The target was dihydrofolate reductase from Corynebacterium.

Target sequence: MKGAIWAQSVDGVIGNGKAMPWHVPEDLAHFKEVTMGSPVVMGRRTWESLPARFRPLPGRENFVLSRSQPGDWSAGATVISDLVNAPVHDAWVIGGGQVYAATLGHVNRLEITVMDANVASFYGEDAVFAPNIPRGFSRVRETEWMTSTDGHLILPGRGPSELPLKYKFLTYERKDAA

Starting binder: DEEEEEIAEALISLFEEGDEYDVFRILIISFDKEEVEELFRAFLKRFKKKGNSRLSRFFKRIFRFFRKR

Predicted starting complex, target first:
């Protein structure tokens, strides 16, 4: 596969299985720019987190990694049970946490957004963490910290934060990947 | 055109019942600038009947973001 893409807090949280703890328009645009025109691979929970009327993600062939049979739940996507026989050579893995863990051995590039916040304590046991980056990846790009114009934390039981949210982009590539 | 009205109605429903962040997210990740402008005009037609300051603030944020891009 081409790569995996995710956003995480400094303390490694990517969400709670339902939502991300932030709204950062620049990261949403980054996600679109990276994935547009390529296939995307996701888990069923991530697929179902998209509102039904806005599935599949347009301009991208949508694959769902699941052992379940295709059905009404997967309309608009191709369900795959494993990566070996699937046409996902140029695909981006877009989540969730279990799918990242299962797929990182097959990707050559990581596009990671870091949100300048610690949020794990607000989620407790519900926190879903970014995967460990496998050995063999090197960081090849790191931007400066940037301030999101309208970005905010969205924490459980709280309103949007008042403080500006900073973010940066990291790119990792597998060593000896051509 | 009927498809565009259905999309706009679905987004309006999400806006009214859900977090406007979800609508913002969908607009960014699923549509290009030109498509968002068309959907914005559809939003104006439907929301103009209701007079909604929340809508005005939402569009300010959307246009500010797309102006930068």
């Amino acid at each position: 596969m081409k790569g995996a893409i995710w956003a995480q807090s400094v303390d490694g949280v990517i969400g709670n299985g339902k939502a991300m703890p932030w709204h950062v328009p620049e990261d949403l645009a980054h996600f679109k720019e990276v994935t547009m025109g390529s296939p995307v691979v996701m888990g069923r929970r991530t697929w179902e987190s998209l509102p039904a009327r806005f599935r599949p993600l347009p301009g991208r062939e949508n694959f769902v990694l699941s052992r379940s049979q295709p059905g009404d739940w997967s309309a608009g996507a191709t369900v795959i049970s494993d990566l070996v026989n699937a046409p996902v050579h140029d695909a981006w893995v877009i989540g969730g946490g279990q799918v990242y863990a299962a797929t990182l051995g097959h990707v050559n590039r990581l596009e990671i957004t870091v949100m300048d916040a610690n949020v794990a304590s607000f989620y407790g046991e519900d926190a879903v963490f970014a995967p460990n980056i496998p050995r063999g990846f090197s960081r090849v790009r790191e931007t400066e910290w940037m301030t999101s114009t309208d970005g905010h934390l969205i924490l459980p039981g709280r309103g949007p934060s008042e403080l500006p949210l900073k973010y940066k982009f990291l790119t990792y590539e597998r060593k000896d990947a051509a | 055109d009927e498809e565009e009205e259905e999309i706009a109605e679905a987004l309006i429903s999400l806006f009214e019942e859900g977090d406007e962040y979800d609508v913002f997210r969908i607009l960014i990740i699923s549509f290009d600038k030109e498509e968002v402008e068309e959907l914005f005009r559809a939003f104006l037609k439907r929301f103009k009947k209701k007079g909604n300051s929340r809508l005005s603030r939402f569009f300010k944020r959307i246009f500010r973001f797309f102006r930068k891009r």

The structures and all effects on binding described here were predicted by computer, not measured.

Step 1 made the binder mutations F31L/F65M/R69K, and predicted binding was greatly reduced. Binder Phe65 had rested on target Pro25, Glu26 and Ala29, while binder Arg69 formed a salt bridge with target Glu33 and binder Phe31 a backbone hydrogen bond with target Lys32. The variant could not be placed reliably on the target, and the starting design remained the current lead.

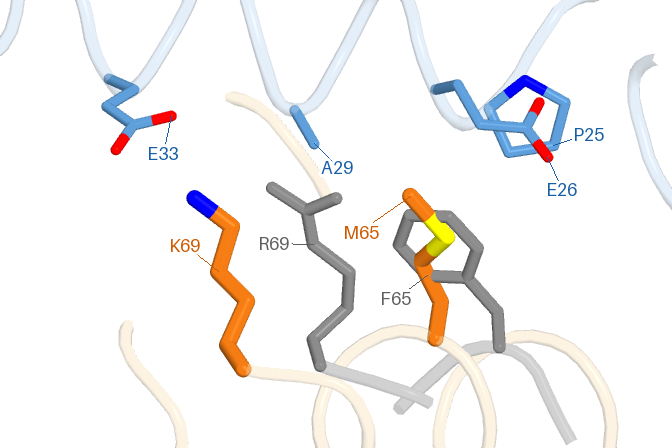
F65M/R69K, with old side chains in gray, new ones in orange and target Pro25, Glu26, Ala29 and Glu33 in blue. Throughout, dashed lines are the polar contacts of just the one model drawn; a bond that most other predictions lack is treated as absent in the text.

In step 2, F31I/K68W was predicted to be severely damaging. Binder Lys68 had only grazed target Thr149, and no dependable binding mode emerged. Isoleucine can make the same backbone hydrogen bond as phenylalanine, so the ring at binder position 31 may have mattered, although the bulky tryptophan could also have been responsible.

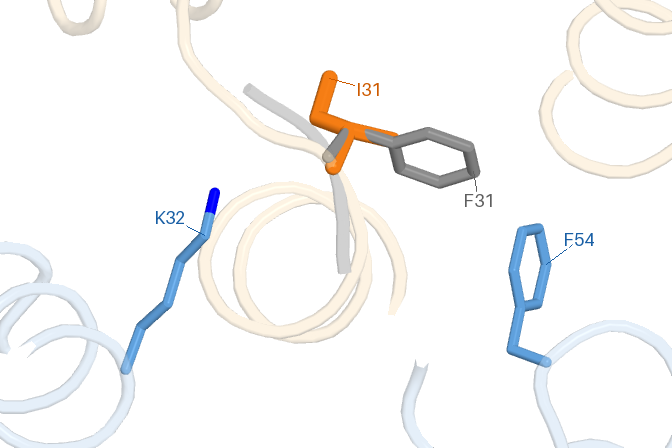
F31I with target Lys32 and Phe54.

Step 3, Y21N/F24Y, improved predicted binding and became the current lead. Binder Asn21 kept the contact with target His23 but gave up the one with Ile154. Binder Tyr24 lay against target His23 and Pro25, as the phenylalanine had. Both mutations made this part of the second helix more polar, but the contacts did not explain the gain.

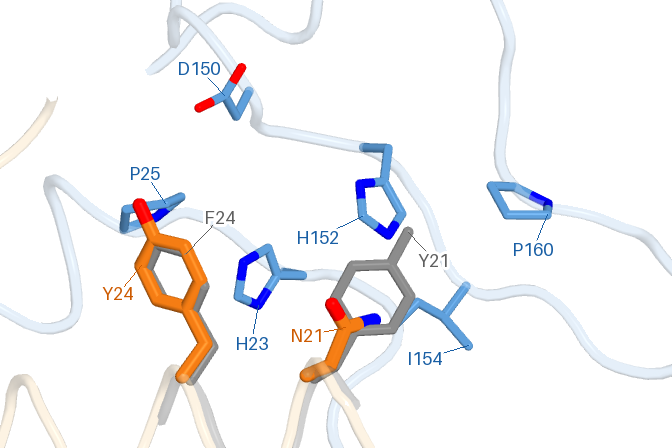
Y21N/F24Y with target His23, Pro25 and Ile154 and nearby residues.

With R25A/F65L in step 4, predicted binding was sharply reduced. Binder Ala25 still touched target Leu28, but binder Leu65 reached only target Pro25 and Glu26, losing Ala29. Binder Leu14 also lost target Phe54, and binder Ile29 lost target Leu57, despite a new backbone hydrogen bond from binder Ile28 to target Lys32. The smaller side chains may have loosened the whole fit.

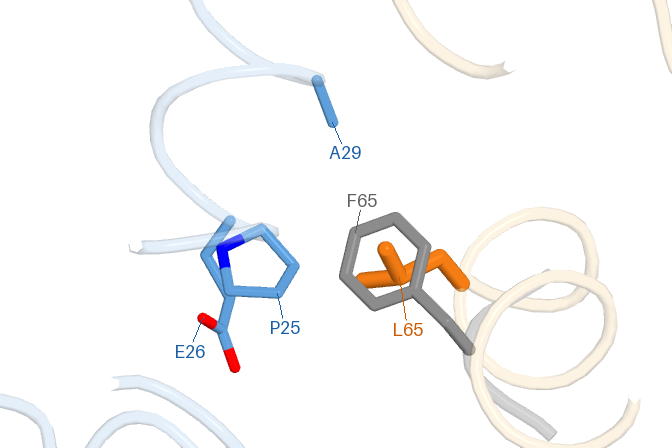
F65L with target Pro25, Glu26 and Ala29.

Step 5 tried I29L/S30P/R64V, which was predicted to be highly damaging. Binder Ile29 had nestled among target Leu28, Phe31 and Leu57, with a backbone hydrogen bond to Arg60. Binder Ser30 had touched target Pro58, and binder Arg64 had paired with target Asp150. No credible complex resulted; proline may have distorted the end of the second helix, among other possible causes.

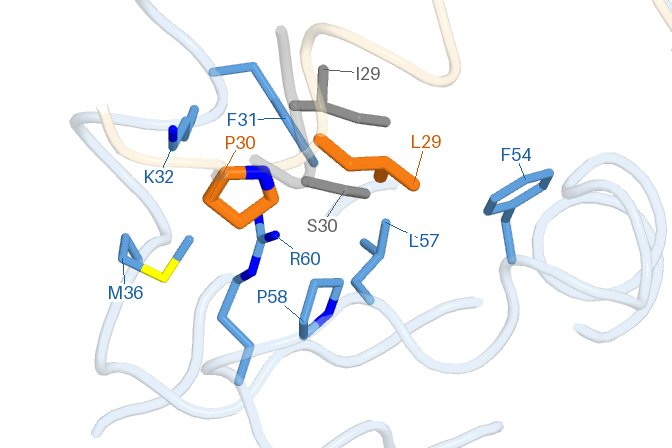
I29L/S30P overlaid on the earlier design's pose, with target Phe31, Leu57, Pro58 and Arg60.

Step 6, N21A/I26F/S30P, also reduced predicted binding drastically. Binder Ile26 had fitted against target Pro51 and Phe54, but the variant's position on the target was uncertain. The proline shared with the previous step was a plausible cause, though it was never tested alone.

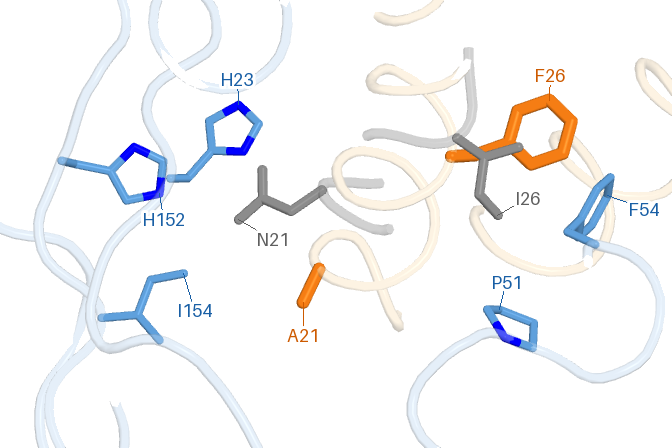
I26F/N21A overlaid on the earlier design's pose, with target His23, Pro51 and Phe54.

For E6W/N21L/I26F in step 7, predicted binding was reduced. Binder Trp6 made no lasting contact where glutamate had brushed target Arg53, and binder Leu21 stayed on target His23. Binder Phe26 kept target Phe54 but traded Pro51 for Pro58, suggesting that the ring sat differently from isoleucine. New contacts elsewhere, including a salt bridge between binder Glu17 and target Arg53, did not compensate.

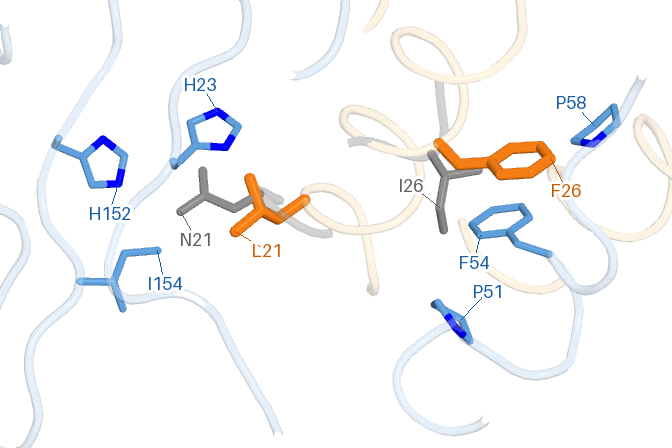
I26F/N21L with target His23, Pro51, Phe54 and Pro58.

I7S/F65M, in step 8, was predicted to be very damaging. Binder Ile7 had only skimmed target Phe54, whereas binder Phe65 had covered the start of a target helix. No reliable complex was found, perhaps because flexible methionine was a poor substitute for a flat ring on that surface.

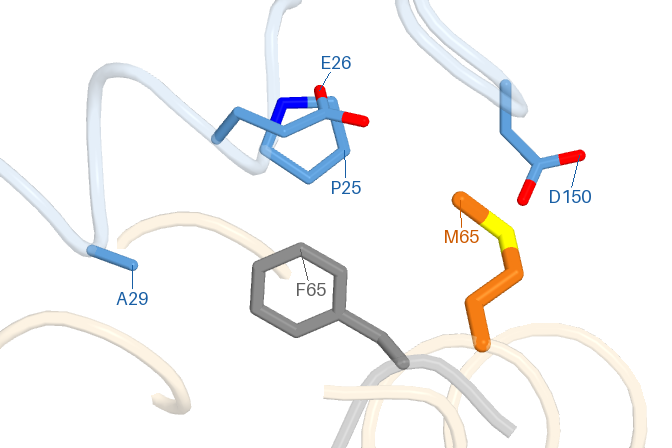
F65M with target Pro25, Glu26, Ala29 and Asp150.

Step 9 introduced N21F/I28V/F58L and left predicted binding essentially unchanged. Binder Phe21 extended from target His23 to His152, Ile154 and Pro160. Binder Val28 lost target Pro25, kept Leu28 and Ala29, and added a backbone hydrogen bond to Lys32. Binder position 58 had no stable target contact before or after. The extra contacts brought no net benefit, and the current lead was kept.

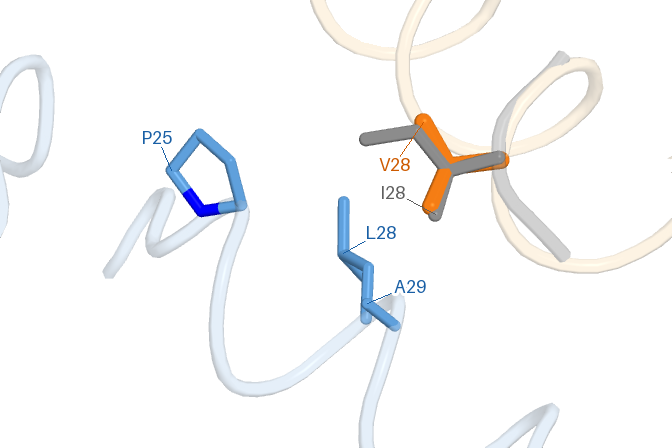
I28V with target Pro25, Leu28 and Ala29.

In step 10, I7K/I28V/F31Y was predicted to be advantageous. Binder Lys7 leaned on target Phe54 more fully than isoleucine had, presumably through its long hydrocarbon stem. Binder Val28 held target Leu28 and Ala29 but not Pro25. Binder Tyr31 retained the backbone hydrogen bond to target Lys32 and also reached Pro58, a good partner for an aromatic ring. Either added contact may have helped, and this variant became the current lead.

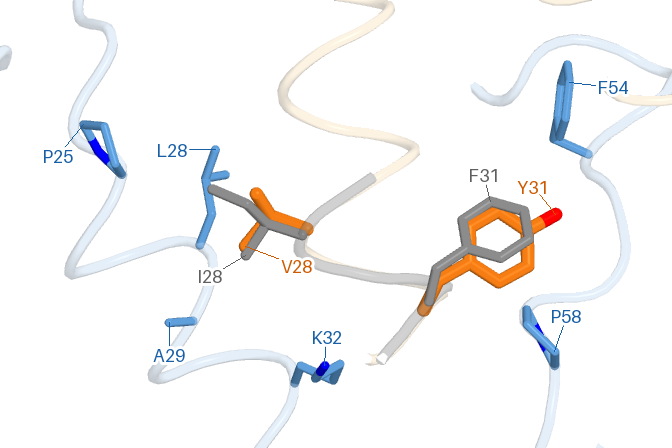
I28V/F31Y with target Leu28, Ala29, Lys32 and Pro58.

Step 11, N21A/D32W/F65K, strongly reduced predicted binding. Binder Ala21 stayed on target His23, and binder Trp32 spread over target Lys32, Glu33 and Met36, where aspartate had hardly touched Lys32. However, binder Lys65 made no persistent target contact. The salt bridges from binder Glu6 to target Arg53 and from binder Arg69 to target Glu33 also disappeared, as did the contact of binder Lys7 with target Phe54. Losing the ring at binder position 65 probably outweighed the new packing.

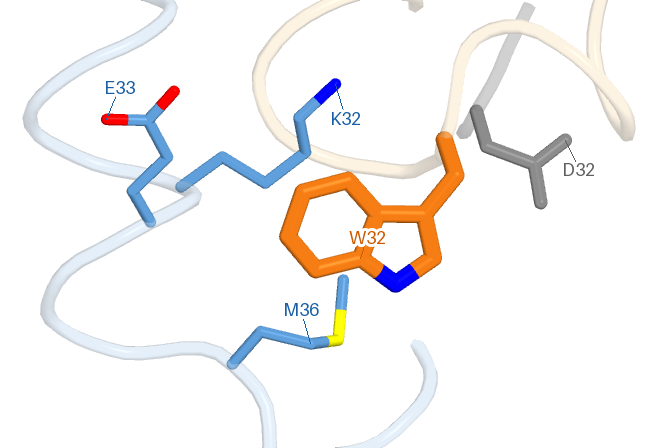
D32W with target Lys32, Glu33 and Met36.

R25K/R69Q, in step 12, was predicted to be tolerated, with no gain over the current lead. Binder Lys25 lay against target Leu28 just as arginine had. Binder Gln69 lost the salt bridge to target Glu33 and only grazed Ala29, while binder Val28 gained a backbone hydrogen bond to target Lys32. The terminal salt bridge therefore appeared dispensable.

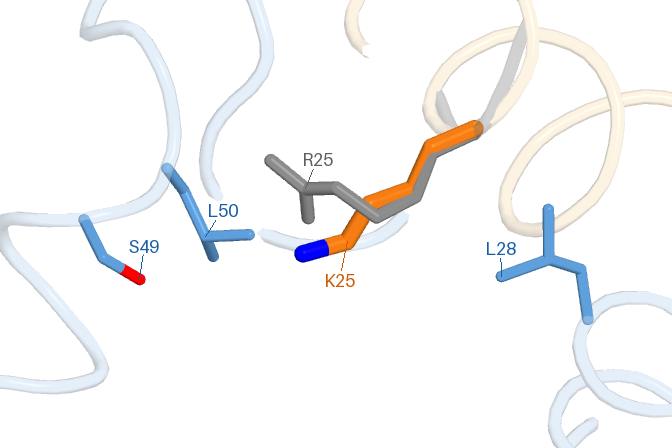
R25K with target Leu28, Ser49 and Leu50.

Step 13 made S30A/F65L, and predicted binding was heavily reduced. The mutations altered the side chains facing target Pro58 and the Pro25, Glu26 and Ala29 patch, and no trustworthy binding mode remained. Leucine at binder position 65 had now accompanied a large loss with different partner mutations, which pointed to the missing phenylalanine.

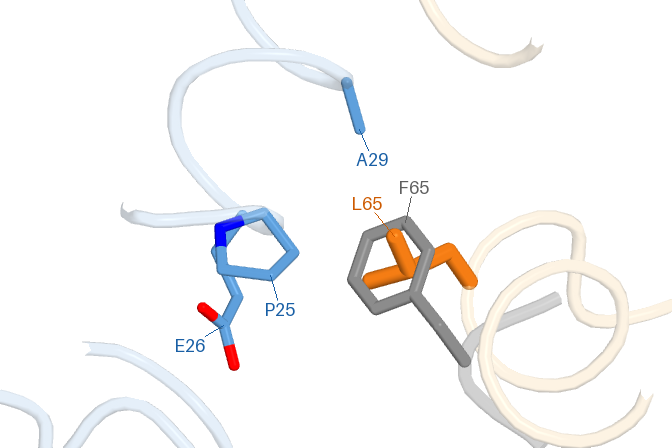
F65L with target Pro25, Glu26 and Ala29.

After R61E/R69L in step 14, predicted binding was about the same, and the current lead stayed. Binder Glu61 lost the faint contacts that arginine had made with target His23 and Asp150. Binder Leu69 kept target Ala29 without the salt bridge to Glu33, and binder Val28 again gained the backbone hydrogen bond to target Lys32. Neither positive charge seemed essential.

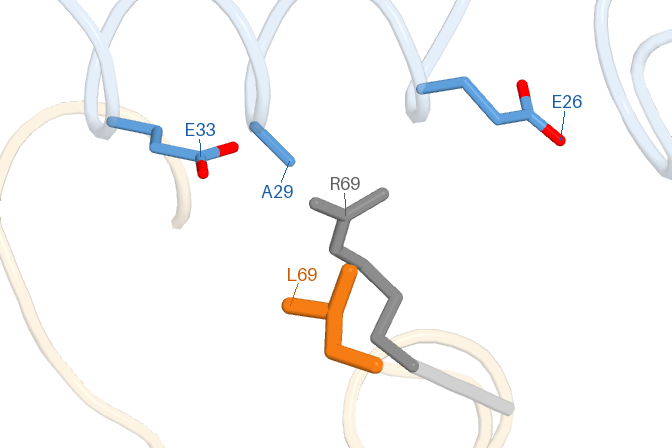
R69L with target Glu26, Ala29 and Glu33.

In step 15, E6F/I26Y was predicted to be damaging. Binder Tyr26 kept target Pro51 and Phe54 and added Leu50 and a hydrogen bond to the backbone of Ser49. Yet binder Lys7 and Ala10 both lost target Phe54, and binder Phe6 gave up the salt bridge to target Arg53. The larger ring at position 26 may have crowded the first helix away, though the lost salt bridge could also have mattered.

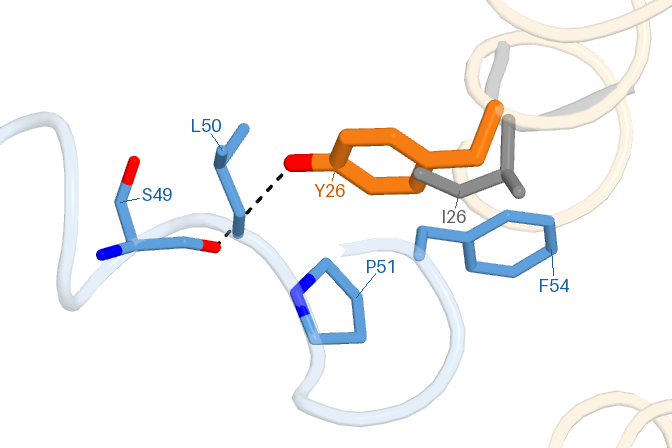
I26Y with target Ser49, Leu50, Pro51 and Phe54.

Step 16, A10Y/L11D/L14I, greatly reduced predicted binding. The original residues, all on the binder's first helix, had surrounded target Phe54, with binder Ala10 also touching target Arg53 and binder Leu14 touching target Pro51. The variant had no well-defined position on the target. Added bulk and a negative charge probably suited this close nonpolar fit poorly.

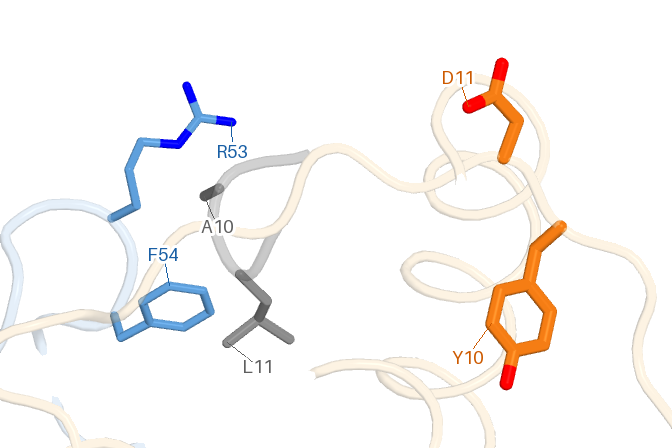
A10Y/L11D overlaid on the earlier design's pose, with target Arg53 and Phe54.

L11R/R25L, in step 17, was predicted to be severely damaging. Binder Leu11 had contacted target Phe54, and binder Arg25 target Leu28; the new complex could not be modelled with confidence. Burying a charge at position 11 may have been costly, but the mutation at position 25 could not be ruled out.

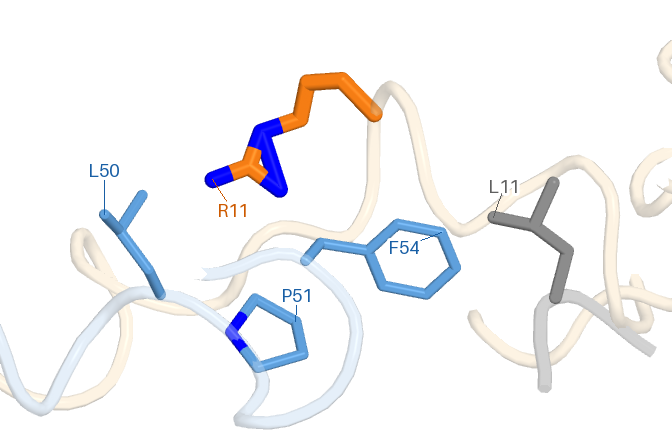
L11R overlaid on the earlier design's pose, with target Leu50, Pro51 and Phe54.

With A10K/L11F/Y31R in step 18, predicted binding was much reduced. The mutations enlarged binder residues facing target Phe54 and removed the binder ring that met target Pro58, leaving no convincing binding mode. Crowding may have contributed, as may repulsion between the new positive charges and target Arg53 or Lys32.

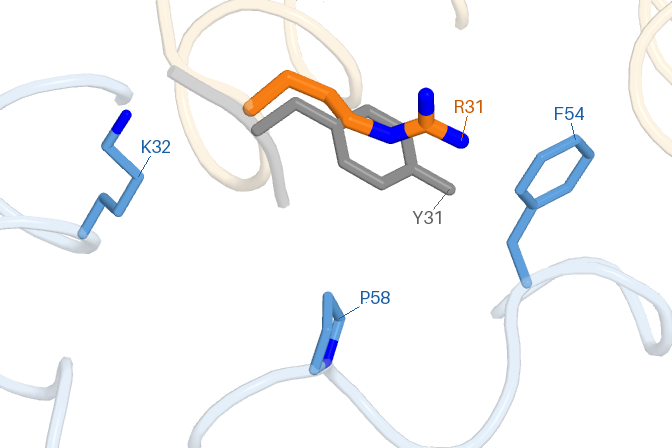
Y31R overlaid on the earlier design's pose, with target Lys32, Phe54 and Pro58.

The best design was the one from step 10, carrying I7K/Y21N/F24Y/I28V/F31Y. Its predicted binding was improved over the start, and its interface was modelled with confidence.

Final binder: DEEEEEKAEALISLFEEGDENDVYRILVISYDKEEVEELFRAFLKRFKKKGNSRLSRFFKRIFRFFRKR

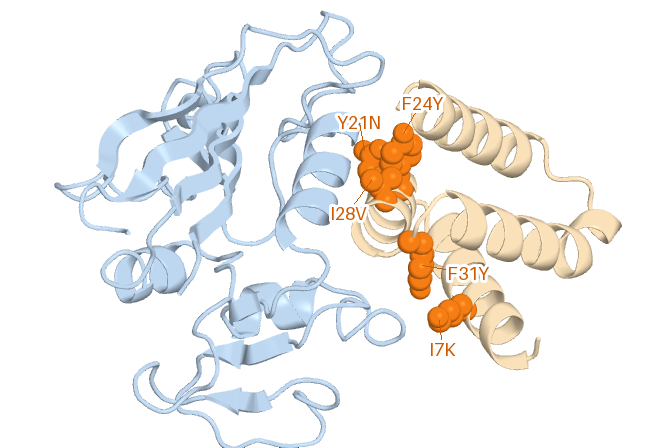
The whole final complex, with the target in pale blue, the binder in pale orange and side chains that differ from the start as orange spheres.

Overall, the predictions favored a close, largely nonpolar fit, although mutations were always combined and each preference was an inference. Target Phe54 was best served by a small Ala10 and aliphatic Leu11, Leu14 and Ile26 on the binder, with Lys7 alongside and Glu6 paired with target Arg53. Binder Val28 and Ile29 covered target Leu28 and its neighbours, and a long basic residue at binder position 25 suited the same area. Aromatic rings were favored at binder position 65, against target Pro25, Glu26 and Ala29, and at binder position 31, beside target Pro58. Near target His23, the favored binder pair was Asn21 and Tyr24, while binder positions 58, 61 and 69 accepted substitutions.

The predictions argued against replacing binder Phe65 or Ser30, removing the ring at position 31, placing bulk or charge at positions 10 and 11, and combining aromatic residues at positions 6 and 26. Extra contacts from a larger side chain did not by themselves improve predicted binding.